Target, a DUF3168 domain-containing protein from Lachnospiraceae: MIDKRMDILVRMQKDLKTVCNNISLAYIPNPEEFPYIWINQTENPVAVVDMDNQECAVKPVIELHIQYQGNPEDGFRIAGEVDNTMRNMFFNRIQGWKQPAEINDSSILSLTAVYSRIIADGDYI

Starting design, a 66-residue minibinder: SEKEKKRALKKFKKSAKKYQKSLKKVLAEIRKNGRSPNIEKAINKLQKIQSEFSKAKRRLRKKLAQ

This is the structural model for those sequences.
Amino acid sequence: MIDKRMDILVRMQKDLKTVCNNISLAYIPNPEEFPYIWINQTENPVAVVDMDNQECAVKPVIELHIQYQGNPEDGFRIAGEVDNTMRNMFFNRIQGWKQPAEINDSSILSLTAVYSRIIADGDYI
Amino acid sequence: SEKEKKRALKKFKKSAKKYQKSLKKVLAEIRKNGRSPNIEKAINKLQKIQSEFSKAKRRLRKKLAQ
């Protein structure tokens, strides 16, 4: 089974170390550090199989959630840096950065985007 | 008949070769540019070739069981 979630996490931690130190594949309901980035792979369908029906490529769908404190401008800046990292991994943004329709009235703000690409077995992230 | 088995084997081998060639091209495209819109067209073509291969494989299996 081809699953690149750990490779994506490691690359994002490296590229974003001056932006965010709290990047996780697991959802944290009450993060103790902000900004917090949640990498949620929602789908990983097989795109290509060989003649023995072994997986050769997959098409992961990655939801990215940013939670942060401060002004909306801080969120837009963080999202820009995240977008650069995803583009450097050749991911396409299939849903743009948006605020959820319901914004809690606390000091915590959020942004969400969806990315996808086709990844072959043995591809470097 | 032995003639039918030989014909089914030939069709299977031809479809397998076509599949392998198409698979190689698709994977090469993915590795060059994982964002290319041409990749989905290439995958759609491969899926049709995969269907032909699966049919040829089933027909060969049936003839060998006779």
């Amino acid at each position: 089974m081809i699953d690149k979630r750990m490779d994506i996490l490691v690359r994002m931690q490296k590229d974003l170390k001056t932006v965010c130190n709290n990047i996780s594949l697991a959802y944290i309901p009450n993060p103790e550090e902000f900004p917090y980035i949640w990498i949620n792979q929602t789908e990983n369908p097989v795109a290509v199989v060989d003649m023995d029906n072994q997986e050769c490529a997959v098409k992961p769908v990655i939801e990215l959630h940013i939670q942060y404190q401060g002004n909306p401008e801080d969120g837009f800046r963080i999202a820009g840096e995240v977008d650069n990292t995803m583009r450097n991994m050749f991911f396409n943004r299939i849903q743009g950065w948006k605020q959820p329709a319901e914004i809690n009235d606390s000091s915590i703000l959020s942004l969400t985007a969806v990315y996808s690409r086709i990844i072959a077995d043995g591809d470097y992230i | 008949s032995e003639k039918e088995k030989k014909r089914a084997l030939k069709k299977f081998k031809k479809s397998a070769k076509k599949y392998q060639k198409s698979l190689k091209k698709v994977l090469a495209e993915i590795r060059k540019n994982g964002r290319s819109p041409n990749i989905e067209k290439a995958i759609n073509k491969l899926q049709k070739i995969q269907s032909e291969f699966s049919k040829a494989k089933r027909r060969l299996r049936k003839k060998l069981a006779q």

The site ran across target strands and loops, taking in Ala47 to Met51, Asn53 and Cys56, a patch around Arg87, Phe90 and Asn92, and the stretch from Arg117 to Asp123. The binder met it with two helices and their connecting loop. All structures and binding outcomes here were computed, not measured.

The first step, Arg35Trp, was classed as strongly affinity-reducing in the prediction. Binder loop residue Arg35 had rested against target Phe90 and Phe91, close to the like charge of Arg87. Tryptophan removed that charge but left no reliable docking, perhaps because a rigid ring could not fit where a flexible chain had.

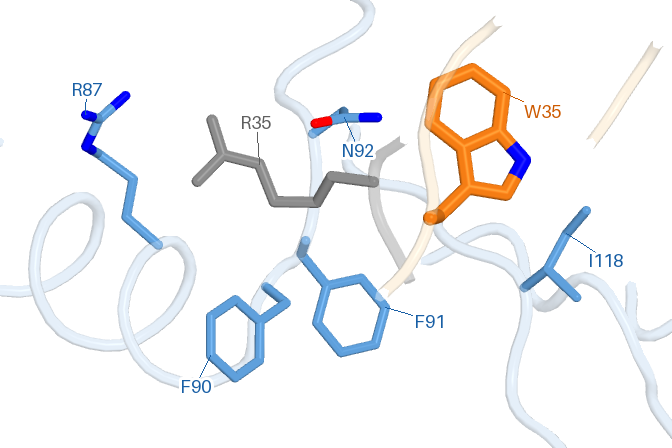
Arg35Trp laid onto the earlier pose near target Arg87, Phe90 and Phe91, with the old side chain gray, the new one orange and target residues blue. Each close-up shows one of several predicted models, with close polar atoms joined by dashes; the discussion ignores those that don't recur across predictions.

With Glu40Asn/Leu46Ser, the binder likely ranked far below the baseline. On helix 2, Glu40 had formed a salt bridge with target Lys59, and Leu46 had grazed Val48. The pair removed a charge and a hydrophobic side chain, and either loss could explain the uncertain placement that followed.

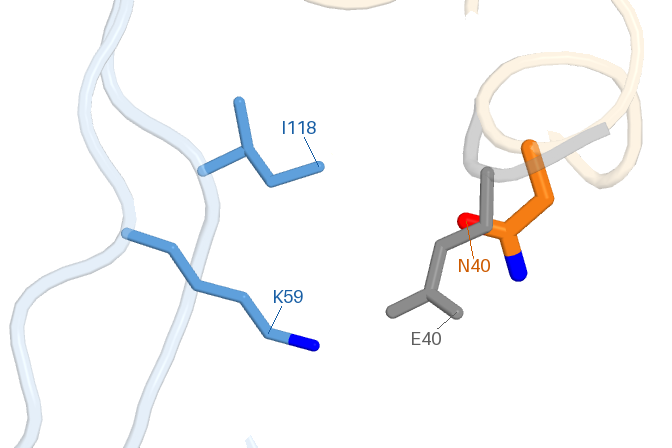
Glu40Asn with target Lys59 and Ile118.

Val26Tyr/Arg35Tyr was modeled next and appeared to impair binding severely. Val26, on helix 1, had only skimmed target Val48. No dependable complex emerged, consistent with rings fitting poorly at binder position 35, although the bulk added at 26 may also have mattered.

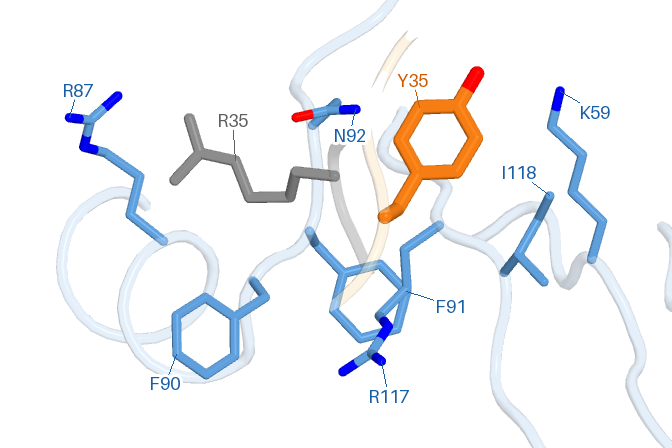
Arg35Tyr laid onto the earlier pose near target Arg87, Phe90 and Phe91.

Relative to the baseline, Gln50Ile/Phe53Ala greatly weakened the predicted association. On helix 2, Gln50 had brushed target Val49, while Phe53 lay against Met51. Alanine would give up that ring's hydrophobic cover, but the unsettled docking could not be assigned to one replacement.

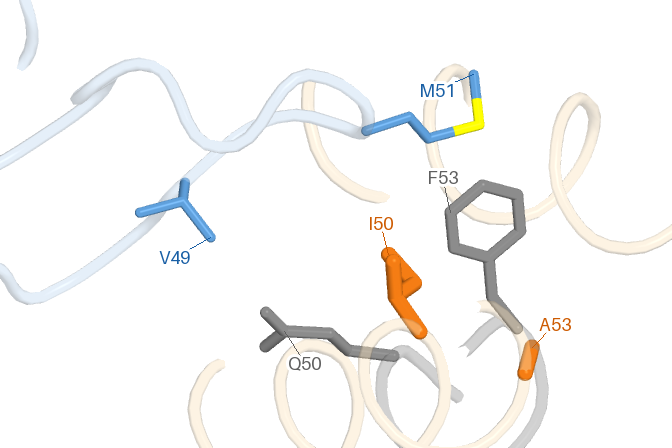
Gln50Ile/Phe53Ala laid onto the earlier pose beside target Val49 and Met51.

Predicted affinity for Tyr19Leu was badly compromised. Tyr19, on helix 1, had leaned on target Asp50 and Met51 and hydrogen-bonded to the backbone of Val49 and Asp50. Leucine offered neither ring nor hydroxyl, and the binder found no convincing position, suggesting that hydrophobicity alone was insufficient here.

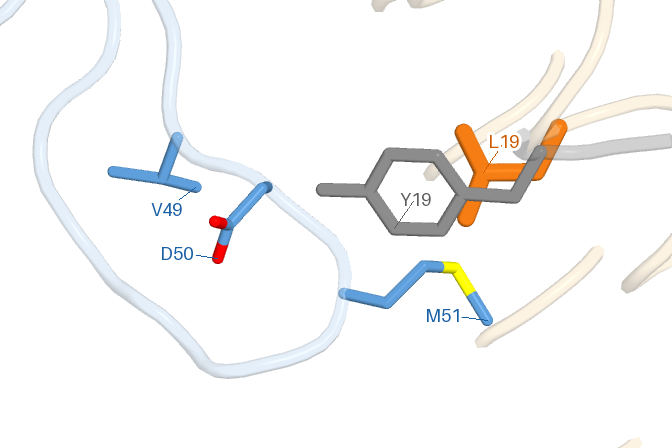
Tyr19Leu with target Val49, Asp50 and Met51.

Arg31Ala/Ile43Glu fell into the strongly affinity-reducing class of predictions. Arg31, on helix 1, had made a salt bridge with target Asp123 and a hydrogen bond to the Asp121 backbone, while Ile43, on helix 2, contacted Val48. Removing those polar links or putting a charge beside valine could each account for the unresolved binding mode.

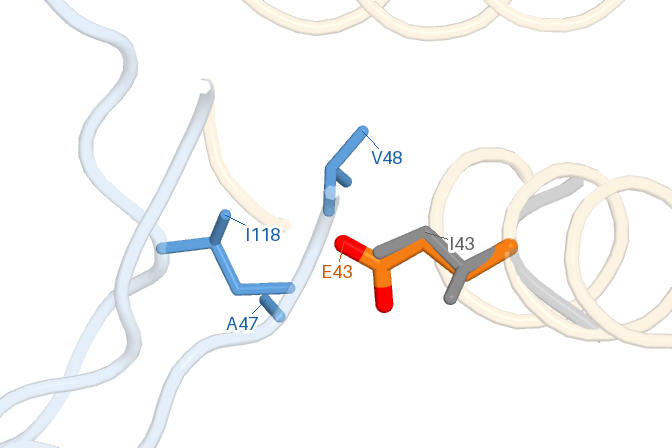
Ile43Glu laid onto the earlier pose near target Ala47, Val48 and Ile118.

With Tyr19Phe/Phe53Tyr, the binder likely ranked below the baseline. Both rings kept their nonpolar contacts around target Met51, but Phe19 could not make the backbone hydrogen bonds, and binder Arg31 lost its salt bridge. New contacts from binder Ile43, Leu46 and Gln47 to target Ile118, Val48 and Ala47, respectively, apparently did not compensate.

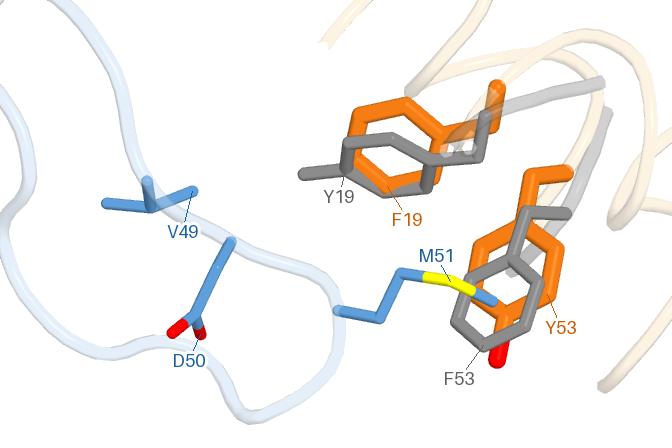
Tyr19Phe/Phe53Tyr with target Val49, Asp50 and Met51.

In the model, Ile30Glu appeared to impair binding sharply. Ile30, on helix 1, had nestled against target Ile118, Ile119 and Ala120. Burying a carboxylate among nonpolar residues is costly, which probably explains why no trustworthy arrangement was found.

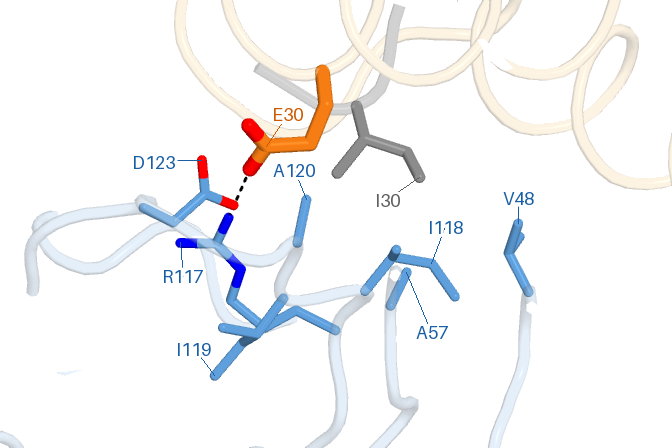
Ile30Glu with target Ile118, Ile119 and Ala120.

Gln20Gly did not appreciably alter the predicted association. Contact between this helix 1 position and target Met51 dwindled, and binder Leu27 came away from Cys56. Neither contact seemed essential, and the baseline stayed as it was.

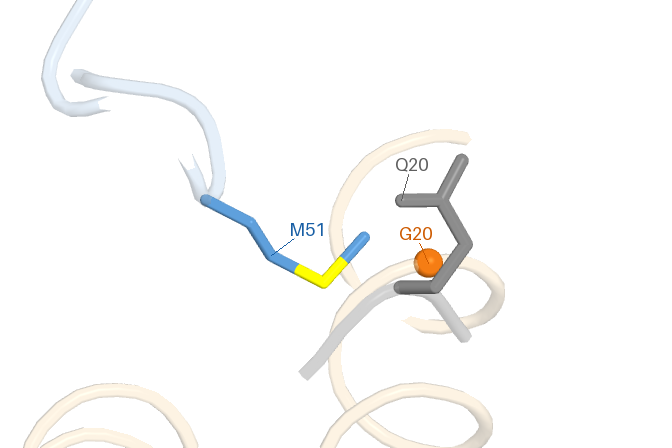
Gln20Gly with target Met51.

Expected affinity for Tyr19Phe/Ile43Phe was heavily compromised. The binder again lacked the hydroxyl that had reached the target backbone, and this time its placement was uncertain. Since Phe19 had docked in an earlier pairing, the larger residue at 43, beside target Val48, plausibly added to the damage.

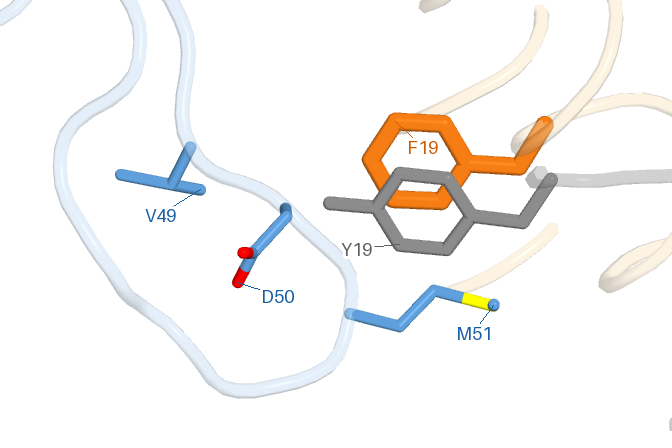
Tyr19Phe with target Val49, Asp50 and Met51.

Ile30Leu/Gly34Phe was predicted to be strongly affinity-reducing. It reshaped the side chain facing target Ile118 to Ala120 and put a ring on the binder loop, where glycine had just reached Arg117 and Ile118. No credible complex resulted, and either replacement might have spoiled the fit.

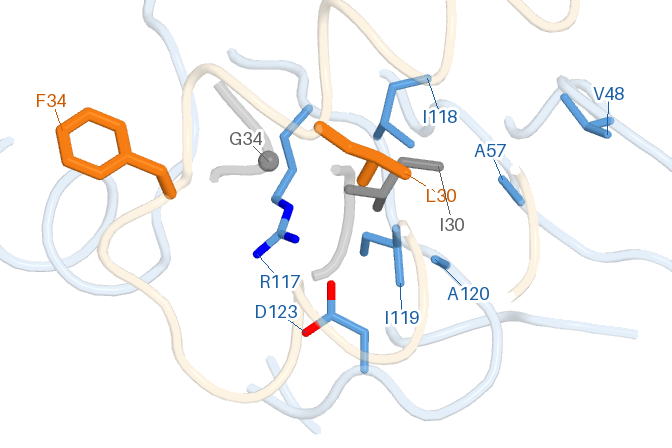
Ile30Leu/Gly34Phe with target Arg117, Ile118, Ile119 and Ala120.

With Gln50Arg, the binder likely ranked above the baseline. Where glutamine had only brushed target Val49, arginine lay against it and hydrogen-bonded to Asn53. A long aliphatic stem with a polar tip seemed to suit these neighboring nonpolar and polar residues. This became the baseline.

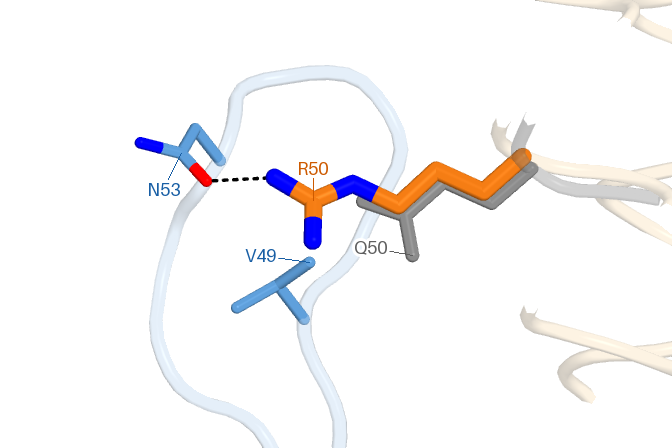
Gln50Arg with target Val49 and Asn53.

Ile30Phe, modeled on that design, appeared to impair binding drastically. Phenylalanine kept the position hydrophobic, yet the docking became unreliable. Taken with the glutamate result, this suggested that target Ile118 to Ala120 required a matching shape as well as nonpolar character.

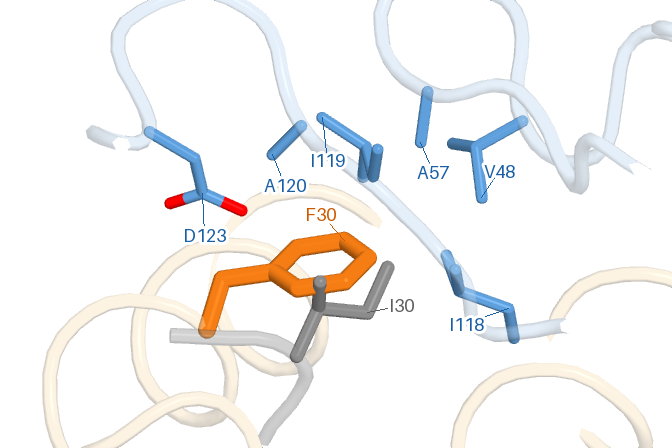
Ile30Phe with target Ile118, Ile119 and Ala120.

Relative to the baseline, Gly34Pro strengthened the predicted association. Glycine had made only glancing contact with target Arg117, whereas proline sat against both Arg117 and Phe90. Its compact ring may also have stiffened the loop. Although binder Val26 left target Val48 and binder Asn33 left Phe90, Pro34 joined Arg50 in the baseline.

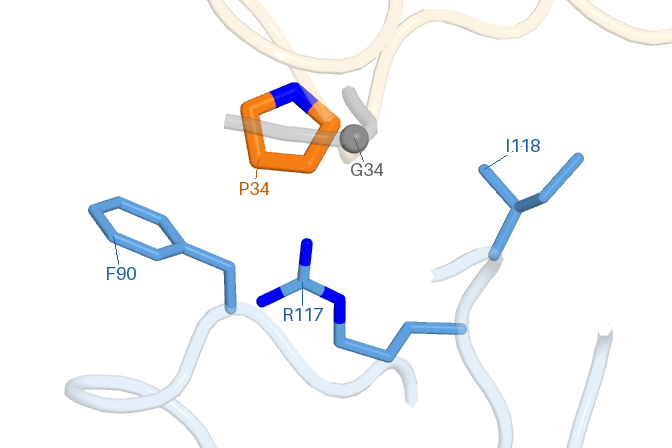
Gly34Pro with target Phe90, Arg117 and Ile118.

Predicted affinity for Lys62Arg was essentially unaltered. Neither residue, late in helix 2, made lasting contact with the target. Binder Tyr19 lost its hydrogen bond to target Asp50 without evident cost, and the replacement was not kept.

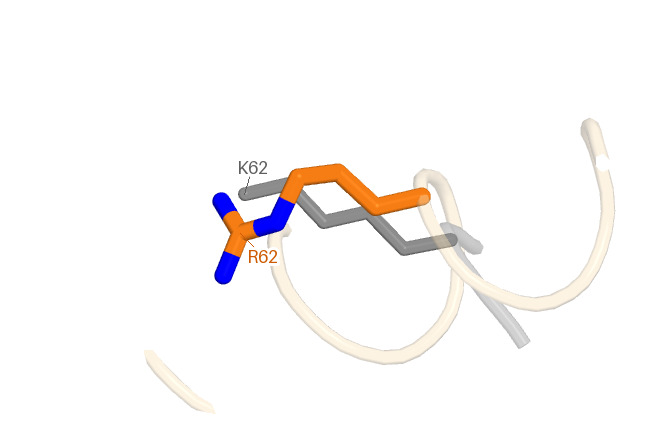
Lys62Arg, with no target residue close enough to draw.

Phe12Tyr came out as affinity-neutral in the prediction. This helix 1 position had no persistent target contact before or after, so the added hydroxyl presumably had nothing there to bind. The baseline was unchanged.

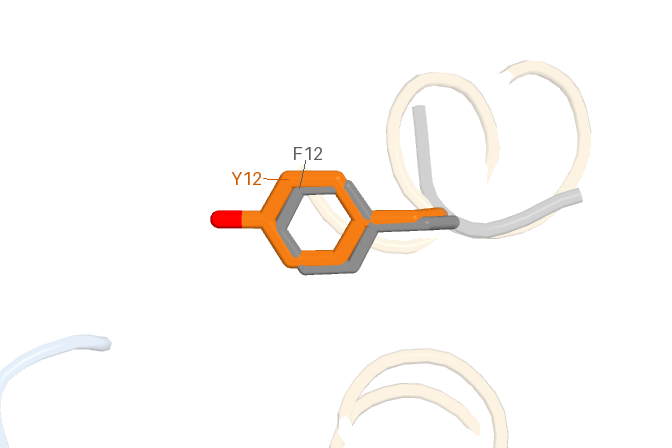
Phe12Tyr, with no target residue within drawing range.

With Leu27Phe/Arg50Phe, the binder likely ranked below the baseline. Phe27, on helix 1, kept target Cys56 and added Ala120, while Phe50 kept Val49 but could not hydrogen-bond to Asn53. Binder Arg35 gained target Asn92 and binder Ile43 gained Ile118. However, binder Tyr19 lost its bond to Asp50, and binder Arg31 its links to Asp121 and Asp123. The added nonpolar contact apparently did not repay the polar losses.

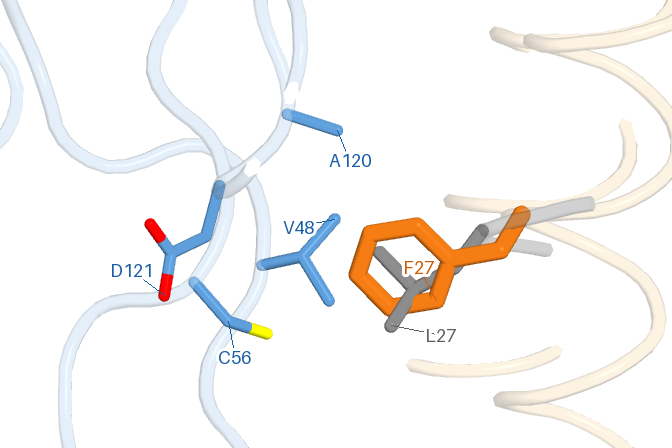
Leu27Phe with target Val48, Cys56, Ala120 and Asp121.

Ile39Val/Ile43Gln, both on helix 2, appeared to enhance binding in the model. Val39 preserved the contact with target Ile118, while Gln43 traded close contact with Val48 for light touches on Ala47, Val48 and Ile118. Binder Val26 regained Val48, and binder Arg31 lost its bond to Asp121. These shifts did not clearly explain the gain, and both replacements entered the baseline together.

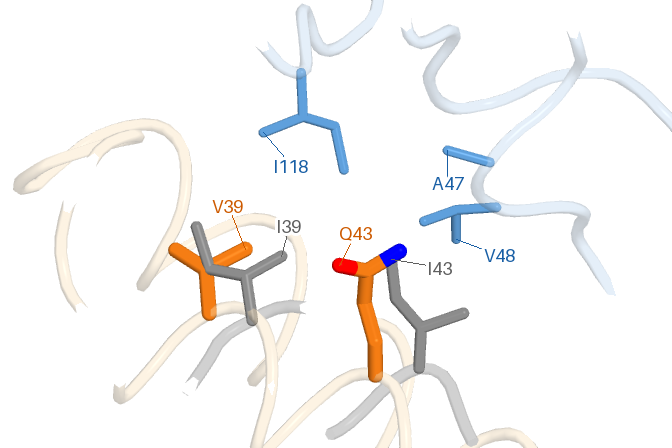
Ile39Val/Ile43Gln with target Ala47, Val48 and Ile118.

Lys55Arg left the predicted association about the same. This helix 2 position kept its charge and formed no stable target contact with either side chain. It was not carried forward.

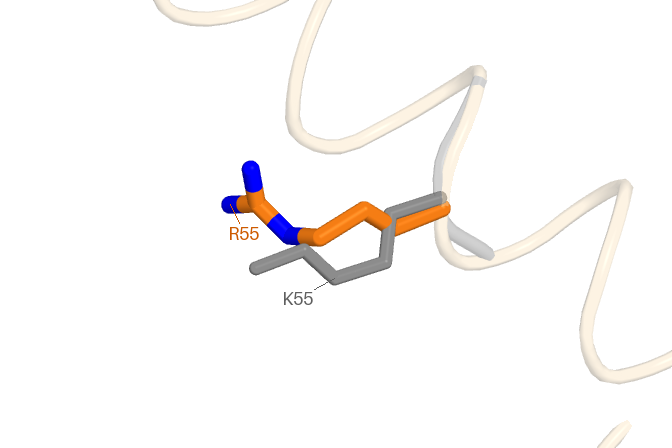
Lys55Arg, with no target residue near enough to show.

The best design carried Gly34Pro/Ile39Val/Ile43Gln/Gln50Arg. Its interface was modeled with confidence, and its predicted binding was far better than that of the start.

Final design: SEKEKKRALKKFKKSAKKYQKSLKKVLAEIRKNPRSPNVEKAQNKLQKIRSEFSKAKRRLRKKLAQ

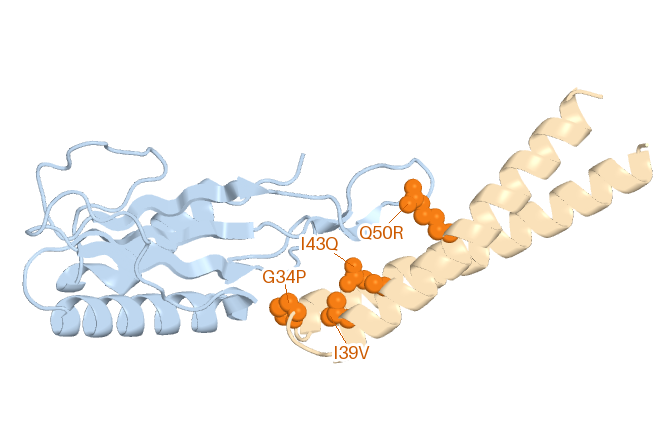
The final complex, with the target pale blue, the binder pale orange and side chains that differ from the start as orange spheres.

The predictions favored a binder that covered the target's nonpolar patches closely and supplied hydrogen bonds beside them. Around target Val49 to Asn53, that meant tyrosine at binder position 19 to reach the backbone, phenylalanine at 53 against Met51, and arginine at 50 spanning Val49 and Asn53. Aliphatic binder residues filled the middle, with Leu23 on target Asp50 and Cys56, Val26 on Val48, Ile30 on Ile118 and Ala120, and Val39 on Ile118, the last favored together with Gln43. In the binder loop, Pro34 met target Phe90 and Arg117, while Arg35 touched Phe90 and hydrogen-bonded to Asn92 despite nearby Arg87.

The clearest replacements to avoid were leucine at binder position 19, an acid or aromatic ring at 30, and tryptophan at 35. Phenylalanine at 19, 34, 43 or 50, glutamate at 43, tyrosine at 35 and alanine at 53 were also disfavored, though only in combinations. The replacements tried at 12, 20, 55 and 62 made little predicted difference.